Interviewer: An arginine on a strand marks this site on a bacterial gamma-butyrobetaine hydroxylase-like N-terminal domain-containing protein.

The target is: MENHVSVVTDHPIVINTLRPTGIRQIGENVLGITWNDGHESRYPVKALREACECAVCIDEWSGEKRIEPGAIPEDVHPLEINPVGLYGIRIDWSDGHNSGIYTFPHIRSLCACLTCSGCK

The starting antibody Fv is: VH: QVQLVQSGAEVKKPGASVKVSCKASGYTFTRHSMHWVRQAPGQGLEWVGWISGHSGNTFYAQKFRGRVTMTRDTSISTAYMELSRLRSDDTAVYYCARPPGPSVWSSNSFDPWGRGTLVTVSS VL: QAVLTQPPSVSGAPGQRVTISCTGSSSNIGGGYYVHWYQQLPGTAPKLLIYENDERPSGVPDRFSGSKSGTSASLAITGLQAEDEADYYCQSFDDSLDATVFGGGTQLTVL

The predicted pose of the binder on its target:
């Protein structure tokens, strides 16, 4: 039996940077994102607002939410969506909140589809 | 029903400026951006840029930077495009067009379009 | 000149099928960006015909269809009718230009 000693080369795996190819409102309360890997994500907008990780919303040290249950209006919705560098978006919300950046990996991780839920 | 109503045709001399208006109705103006697209006679569609209904932020195609200014007035749901230092090859129909939702940089379709404003630049 | 390349003209007889190609590159269609199609009847504004590669807005007959593969897209029209005589434009986004881009347009003649 031949002993095969393989050398594991630590190549930098060039992963295409995850990037939205389309962002749109699908319904009154659903934001849709298509991605450069062909995946489609759909987000209830209130859930996306509740997932904000800025310092106003999240204690930086504990990671716990600072927002009281029910503090976010039921009818909260995006007013504007702006790119942040090549790595994320900032959403200006109807409740006045605009300090949070959603990185593309973070917002992708919020997708509730079977494929993405299995990868969490 | 969503409608985009544009100002009437304009005739201008080279070197002048023109300001085209686009009045929106049937939707929340501040939740959408507005794009401008032009079409010279017998030619194809050419994207000019966009303005956010919410913030008034703008982005212009490189060809028009320094000559185009887009503004809006949220109190009357109206977007404007002003093109300065006009030349004969600016003769075109200028359309306003609305993308879906609040996205300002993604691959969006346009629905609806205004009926267009003919700007003729002649000496 | 146009970032997206379309044939300048196509023609067909009533009842036939025609296709209109839209050829891009890796910075637009090949990068995963949507393709949209517009019909422009003479003297009118463009009208959205197909969005997000293959979706039809309400009121567009199912004899219009779109597809996308690799760096190219195609609009197909079956059961060609006289009223289909128009100019057709594809549209996408180009991430190297950070801009909306259109095809050069295709004039469809119904013989």
């Amino acid at each position: 039996m031949e002993n095969h000693v393989s050398v594991v080369t630590d190549h930098p795996i060039v992963i295409n940077t995850l990037r939205p190819t389309g962002i749109r409102q699908i319904g009154e309360n659903v934001l849709g994102i298509t991605w450069n890997d062909g995946h489609e994500s759909r987000y209830p907008v209130k859930a996306l607002r509740e997932a904000c990780e800025c310092a106003v919303c999240i204690d930086e040290w504990s990671g716990e939410k600072r927002i009281e249950p029910g503090a976010i209006p039921e009818d909260v919705h995006p007013l504007e969506i702006n790119p942040v560098g090549l790595y994320g978006i900032r959403i200006d919300w109807s409740d006045g909140h605009n300090s949070g950046i959603y990185t593309f990996p973070h917002i992708r991780s919020l997708c509730a589809c079977l494929t993405c839920s299995g990868c969490k | 029903q969503v409608q985009l109503v544009q100002s009437g045709a304009e005739v201008k001399k080279p070197g002048a400026s023109v300001k085209v208006s686009c009045k929106a109705s049937g939707y929340t103006f501040t939740r959408h951006s507005m794009h401008w697209v032009r079409q010279a006679p017998g030619q194809g569609l050419e994207w000019v840029g966009w303005i956010s209904g919410h913030s008034g932020n703008t982005f212009y195609a490189q060809k028009f930077r320094g000559r185009v200014t887009m503004t809006r007035d949220t109190s009357i749901s109206t977007a404007y495009m002003e093109l300065s230092r006009l030349r004969s090859d600016d003769t075109a129909v200028y359309y306003c067009a609305r993308p879906p939702g609040p996205s300002v940089w993604s691959s969006n379709s346009f629905d609806p379009w205004g009926r267009g404003t003919l700007v003729t630049v002649s000496s | 000149q146009a970032v997206l390349t379309q044939p300048p003209s196509v023609s067909g007889a009533p009842g036939q099928r025609v296709t209109i190609s839209c050829t891009g590159s890796s910075s637009n269609i090949g990068g995963g960006y949507y393709v949209h199609w517009y019909q422009q009847l003479p003297g009118t504004a463009p009208k959205l015909l197909i969005y997000e590669n293959d979706e039809r807005p309400s009121g567009v007959p199912d004899r219009f269809s779109g597809s996308k593969s690799g760096t190219s897209a195609s609009l197909a029209i079956t059961g060609l009718q006289a009223e289909d005589e128009a100019d057709y434009y594809c549209q996408s986004f180009d991430d190297s230009l950070d801009a909306t881009v259109f095809g050069g347009g295709t004039q469809l003649t119904v013989l």

What is the evidence?

Designer: Structures and binding effects alike are predicted, and none is measured. Numbering is sequential along each chain, making that arginine target R24. Each mutant is built on and compared with the template, the best design so far.

Interviewer: With heavy-chain S to L at position 107, is the antibody less sticky?

Designer: Yes, it is predicted to be. Neither version has a reliable pose, so contacts cannot explain this CDR-H3 result.

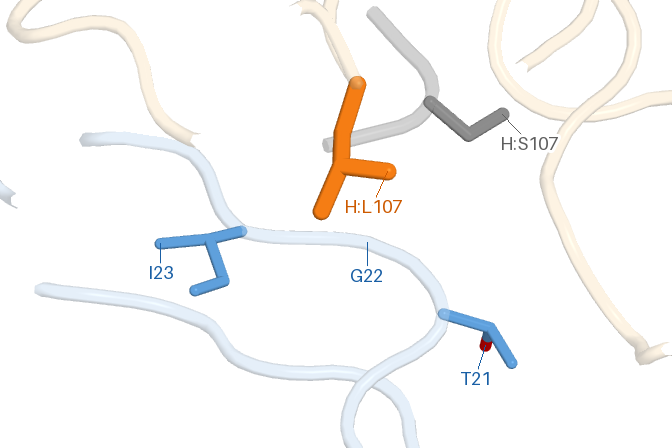
Heavy-chain S (gray) to L (orange) at position 107, with target T21, G22 and I23 (blue). Only one of the repeated predictions is pictured each time, with dashes for its possible hydrogen bonds; the discussion ignores those that don't recur across predictions.

Interviewer: Does heavy-chain N to H at position 108 make a better or worse binder?

Designer: Neither; predicted binding stays comparable. The placement remains uncertain, and the template stays.

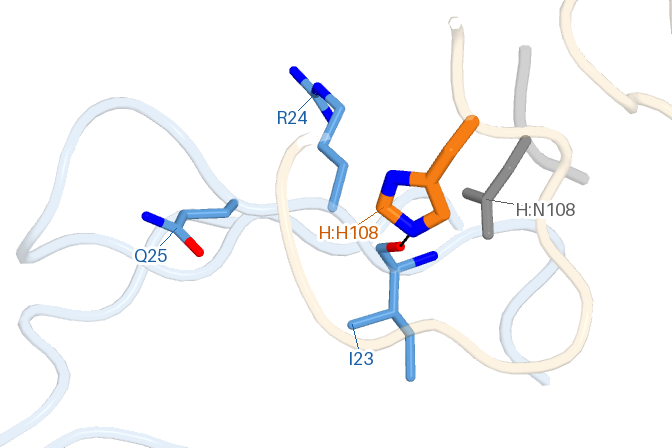
Heavy-chain N to H at position 108, with target I23, R24 and Q25.

Interviewer: Is heavy-chain P to R at position 100 an upgrade?

Designer: No, a predicted downgrade. Proline may help shape CDR-H3, but there is no dependable pose to check that against.

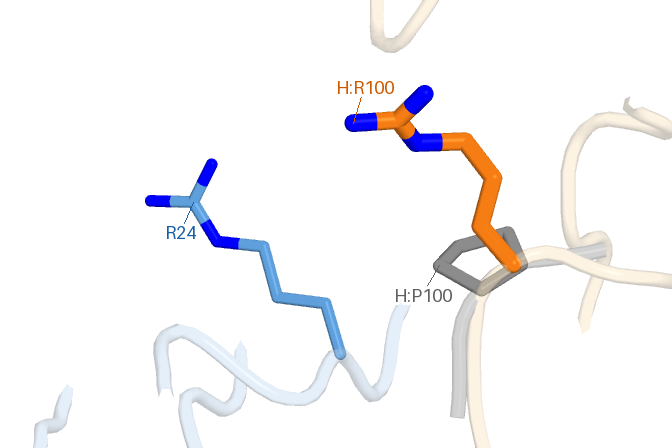
Heavy-chain P to R at position 100, with target R24.

Interviewer: Does light-chain Y to L at position 34 weaken binding?

Designer: No, predicted binding is stronger, and this becomes the template. The antibody now has a credible pose, with this CDR-L1 leucine against target T34. A smaller nonpolar side chain may fit that strand better than a ring.

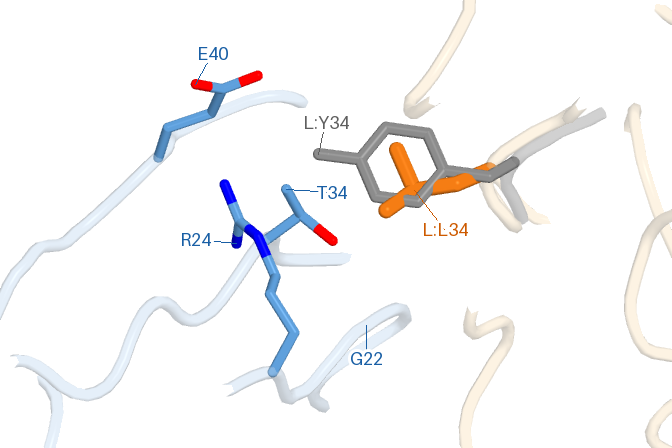
Light-chain Y to L at position 34, with target R24, T34 and E40.

Interviewer: Is it less sticky with light-chain G to I at position 32?

Designer: Yes, far less, by prediction. The glycine's backbone hydrogen-bonds to target T21, while the mutant has no settled placement. A branched side chain probably obstructs that close approach.

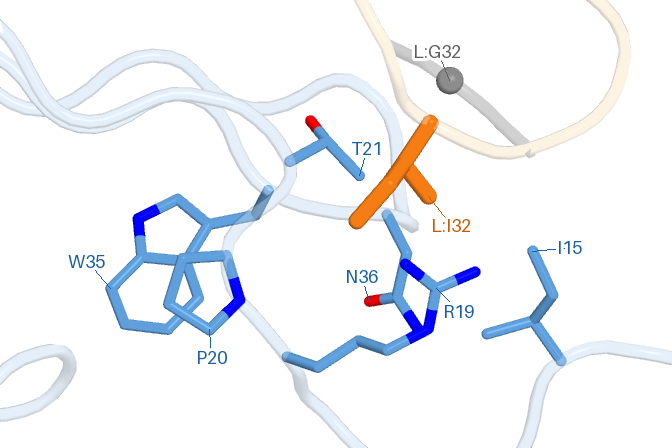
Light-chain G to I at position 32, laid onto the template's pose, with target R19, T21 and N36.

Interviewer: Better or worse with heavy-chain P to W at position 100?

Designer: Far worse, as modelled. The proline shares a backbone hydrogen bond with target Q25, and tryptophan leaves the pose uncertain. Like arginine, it may be too large or alter the loop's shape.

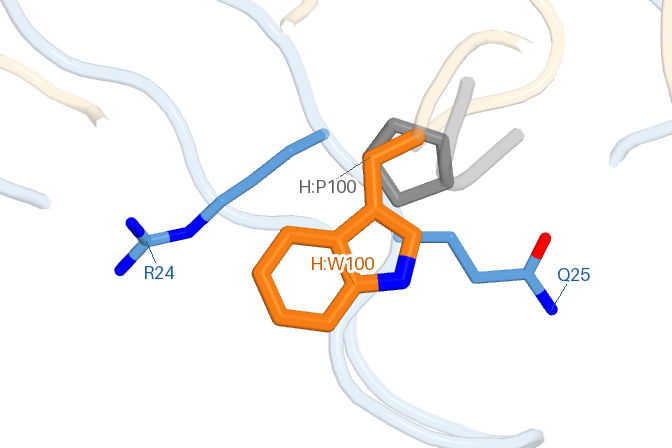
Heavy-chain P to W at position 100, with target R24 and Q25.

Interviewer: Suppose the replacement is heavy-chain H to I at position 54. An upgrade?

Designer: No, a computed downgrade. This CDR-H2 histidine rests against target L79, and isoleucine gives no reliable pose. The ring's shape or polarity may matter more than added hydrophobicity.

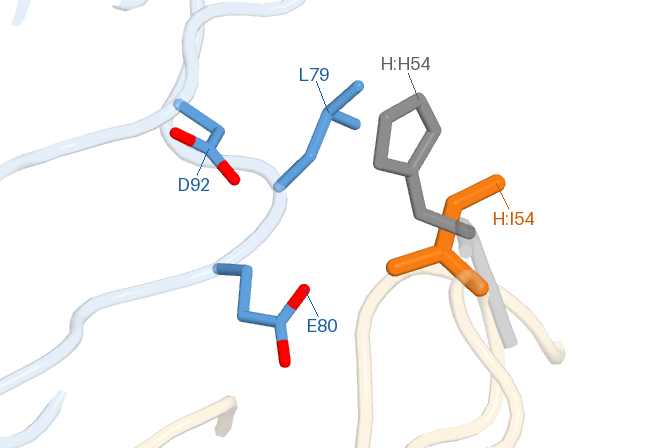
Heavy-chain H to I at position 54, with target L79, E80 and D92.

Interviewer: Does light-chain D to G at position 95 make a weaker binder?

Designer: No, a stronger one is predicted, and it becomes the template. The CDR-L3 aspartate forms a salt bridge with target R19, whereas glycine makes no lasting contact.

Elsewhere, the backbone bond with target Q25 passes from heavy-chain P100 to G101, and packing against target E80 passes from heavy-chain P102 to H54. Heavy-chain R31 loses its bond to target E28's backbone, and light-chain E52 nears the like-charged target E40. The resettling may outweigh these costs, but no single contact explains the gain.

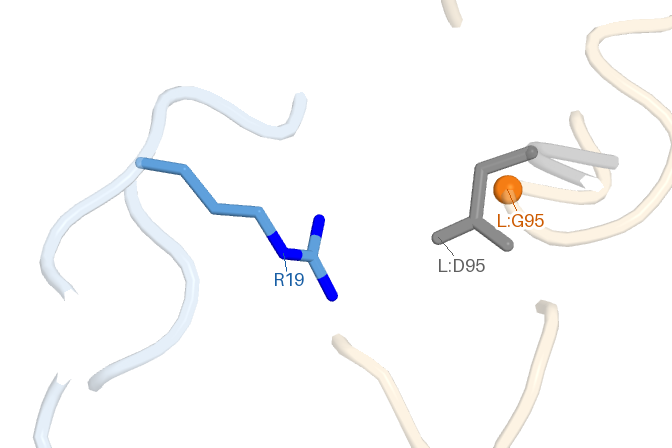
Light-chain D to G at position 95, with target R19.

Interviewer: Does heavy-chain P to L at position 102 reduce stickiness?

Designer: Yes, sharply, in the prediction. Leucine keeps proline's contacts with target P78, L79 and I81 and adds E80, while heavy-chain R31 and W105 reach target H77 and F104, respectively. But the backbone bond to target Q25 goes, as does the packing of heavy-chain P100 against target R24 and heavy-chain H54 against target E80. Proline's rigidity probably keeps CDR-H3 aligned.

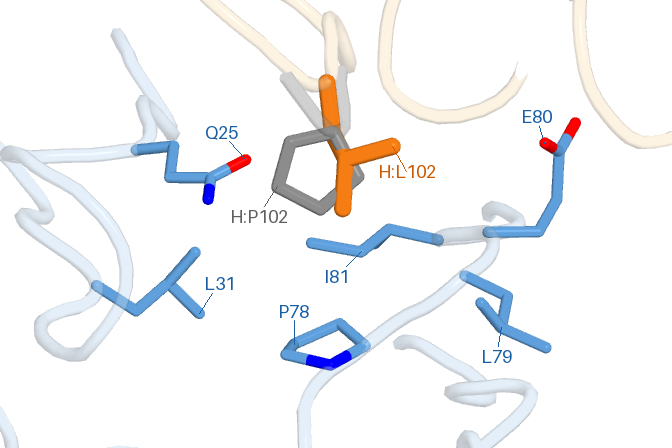
Heavy-chain P to L at position 102, with target P78, L79, E80 and I81.

Interviewer: Is light-chain Y to N at position 33 better or worse?

Designer: Predicted binding is much worse. Tyrosine hydrogen-bonds to target R19 and lies against T21; with asparagine, the pose is unresolved. It is probably too short to do both jobs.

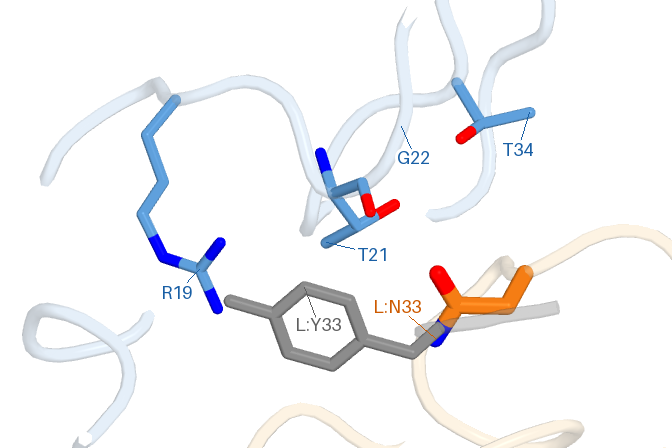
Light-chain Y to N at position 33, with target R19 and T21.

Interviewer: Would light-chain G to H at position 31 be an upgrade?

Designer: No, a large modelled downgrade. Both residues only graze target R19, T21 and N36, so local contacts explain little. Farther away, the backbone bond to target Q25 disappears, and heavy-chain P102 trades target P78 for E80, which heavy-chain H54 leaves. Heavy-chain R31 regains target E28. The added bulk may shift the whole antibody.

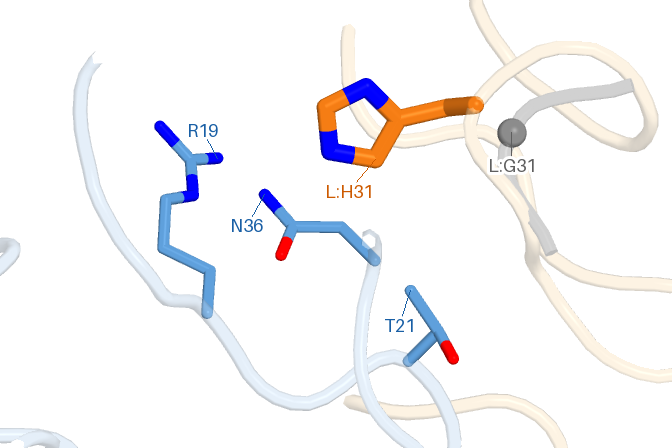
Light-chain G to H at position 31, with target R19, T21 and N36.

Interviewer: Is binding weaker with heavy-chain N to D at position 108?

Designer: Yes, it is expected to be far weaker. Asparagine only brushes target I23 and R24, yet aspartate leaves no trustworthy pose, despite the nearby arginine. Since histidine is tolerated in the starting design, negative charge may be the problem.

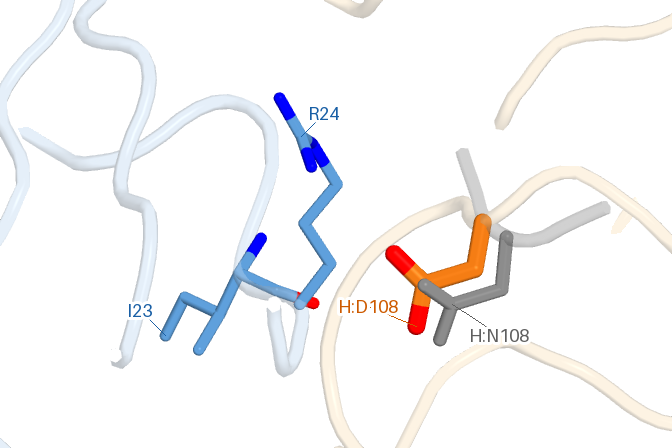
Heavy-chain N to D at position 108, with target I23 and R24.

Interviewer: With heavy-chain P to Y at position 100, is it less sticky?

Designer: Yes, much less, as computed. Proline now sits against target R24, and the tyrosine mutant cannot be placed reliably. As with arginine and tryptophan, this suggests a need for something compact and rigid.

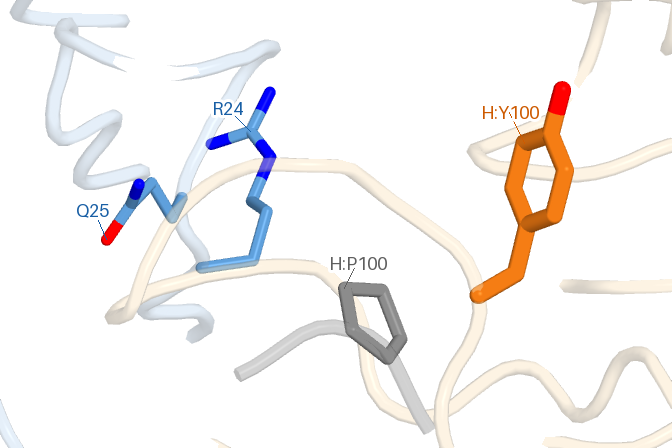
Heavy-chain P to Y at position 100, laid onto the template's pose, with target R24 and Q25.

Interviewer: Does heavy-chain T to W at position 30 give a better or worse binder?

Designer: A worse one is predicted. In CDR-H1, tryptophan presses against target L79, which threonine only skims, and light-chain E52 leaves the like-charged target E40. However, light-chain Y33 loses its hydrogen bond to target R19, which may cost more.

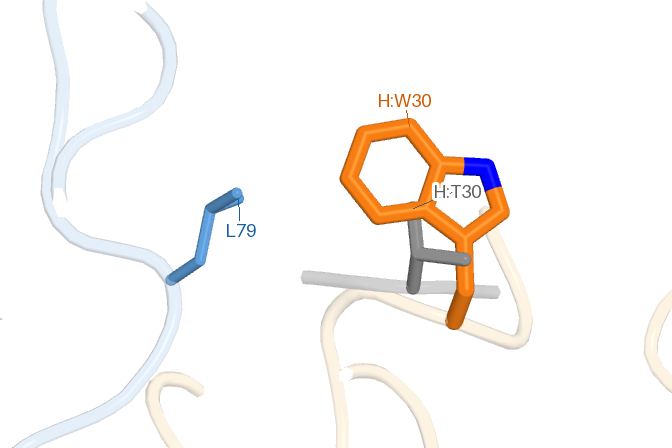
Heavy-chain T to W at position 30, with target L79.

Interviewer: Is heavy-chain S to I at position 106 an upgrade?

Designer: Yes, a large predicted upgrade, and it becomes the template. Serine hydrogen-bonds to target I23's backbone; isoleucine instead nestles against target P20 and T21. Heavy-chain H54 also gains contact with target D92. Burying nonpolar surface here seems worth more than a hydrogen bond that water could also supply.

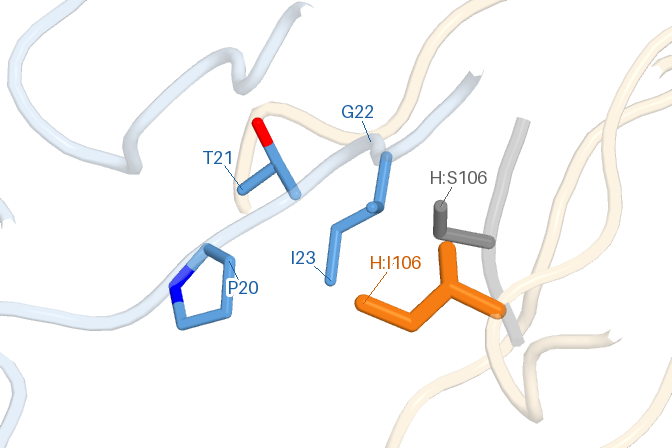
Heavy-chain S to I at position 106, with target P20, T21 and I23.

Interviewer: Which design is best overall?

Designer: The one carrying light-chain L34, light-chain G95 and heavy-chain I106. It has a confidently modelled interface and is predicted to bind far better than the start.

Its sequence is: VH: QVQLVQSGAEVKKPGASVKVSCKASGYTFTRHSMHWVRQAPGQGLEWVGWISGHSGNTFYAQKFRGRVTMTRDTSISTAYMELSRLRSDDTAVYYCARPPGPSVWISNSFDPWGRGTLVTVSS VL: QAVLTQPPSVSGAPGQRVTISCTGSSSNIGGGYLVHWYQQLPGTAPKLLIYENDERPSGVPDRFSGSKSGTSASLAITGLQAEDEADYYCQSFDGSLDATVFGGGTQLTVL

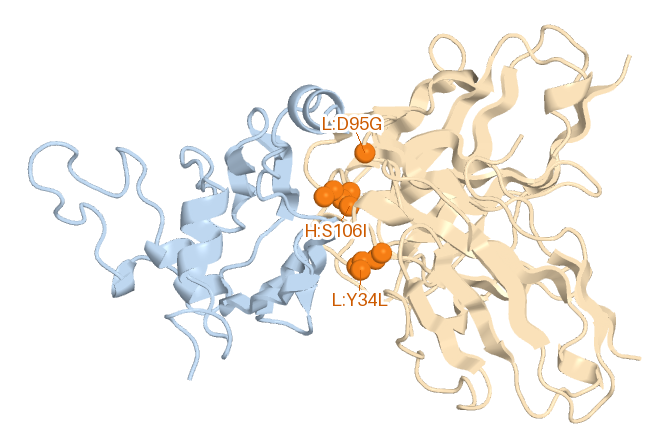
The final complex, target pale blue and antibody pale orange, with side chains that differ from the start as orange spheres.

Interviewer: What does this target want from a binder?

Designer: The predictions favor a firmly shaped CDR-H3. Heavy-chain P100 and P102 lie against target R24, while heavy-chain G101 pairs its backbone with target Q25, and heavy-chain S103 does so with target L79 and I81. Nonpolar heavy-chain V104, W105 and I106 cover the patch around target P20, I23 and I81.

Small polar heavy-chain S52, S55 and N57 hydrogen-bond to target E80, and light-chain E52 forms a salt bridge with target R24, though no mutant tests these. The predictions also favor histidine at heavy-chain 54, glycine at light-chain 31, 32 and 95, tyrosine at light-chain 33 and leucine at light-chain 34.

They disfavor replacing those prolines with larger residues, crowding the CDR-L1 glycines, and placing aspartate at heavy-chain 108 or tryptophan at heavy-chain 30. Extra packing appears to help when the rest of the interface stays in place.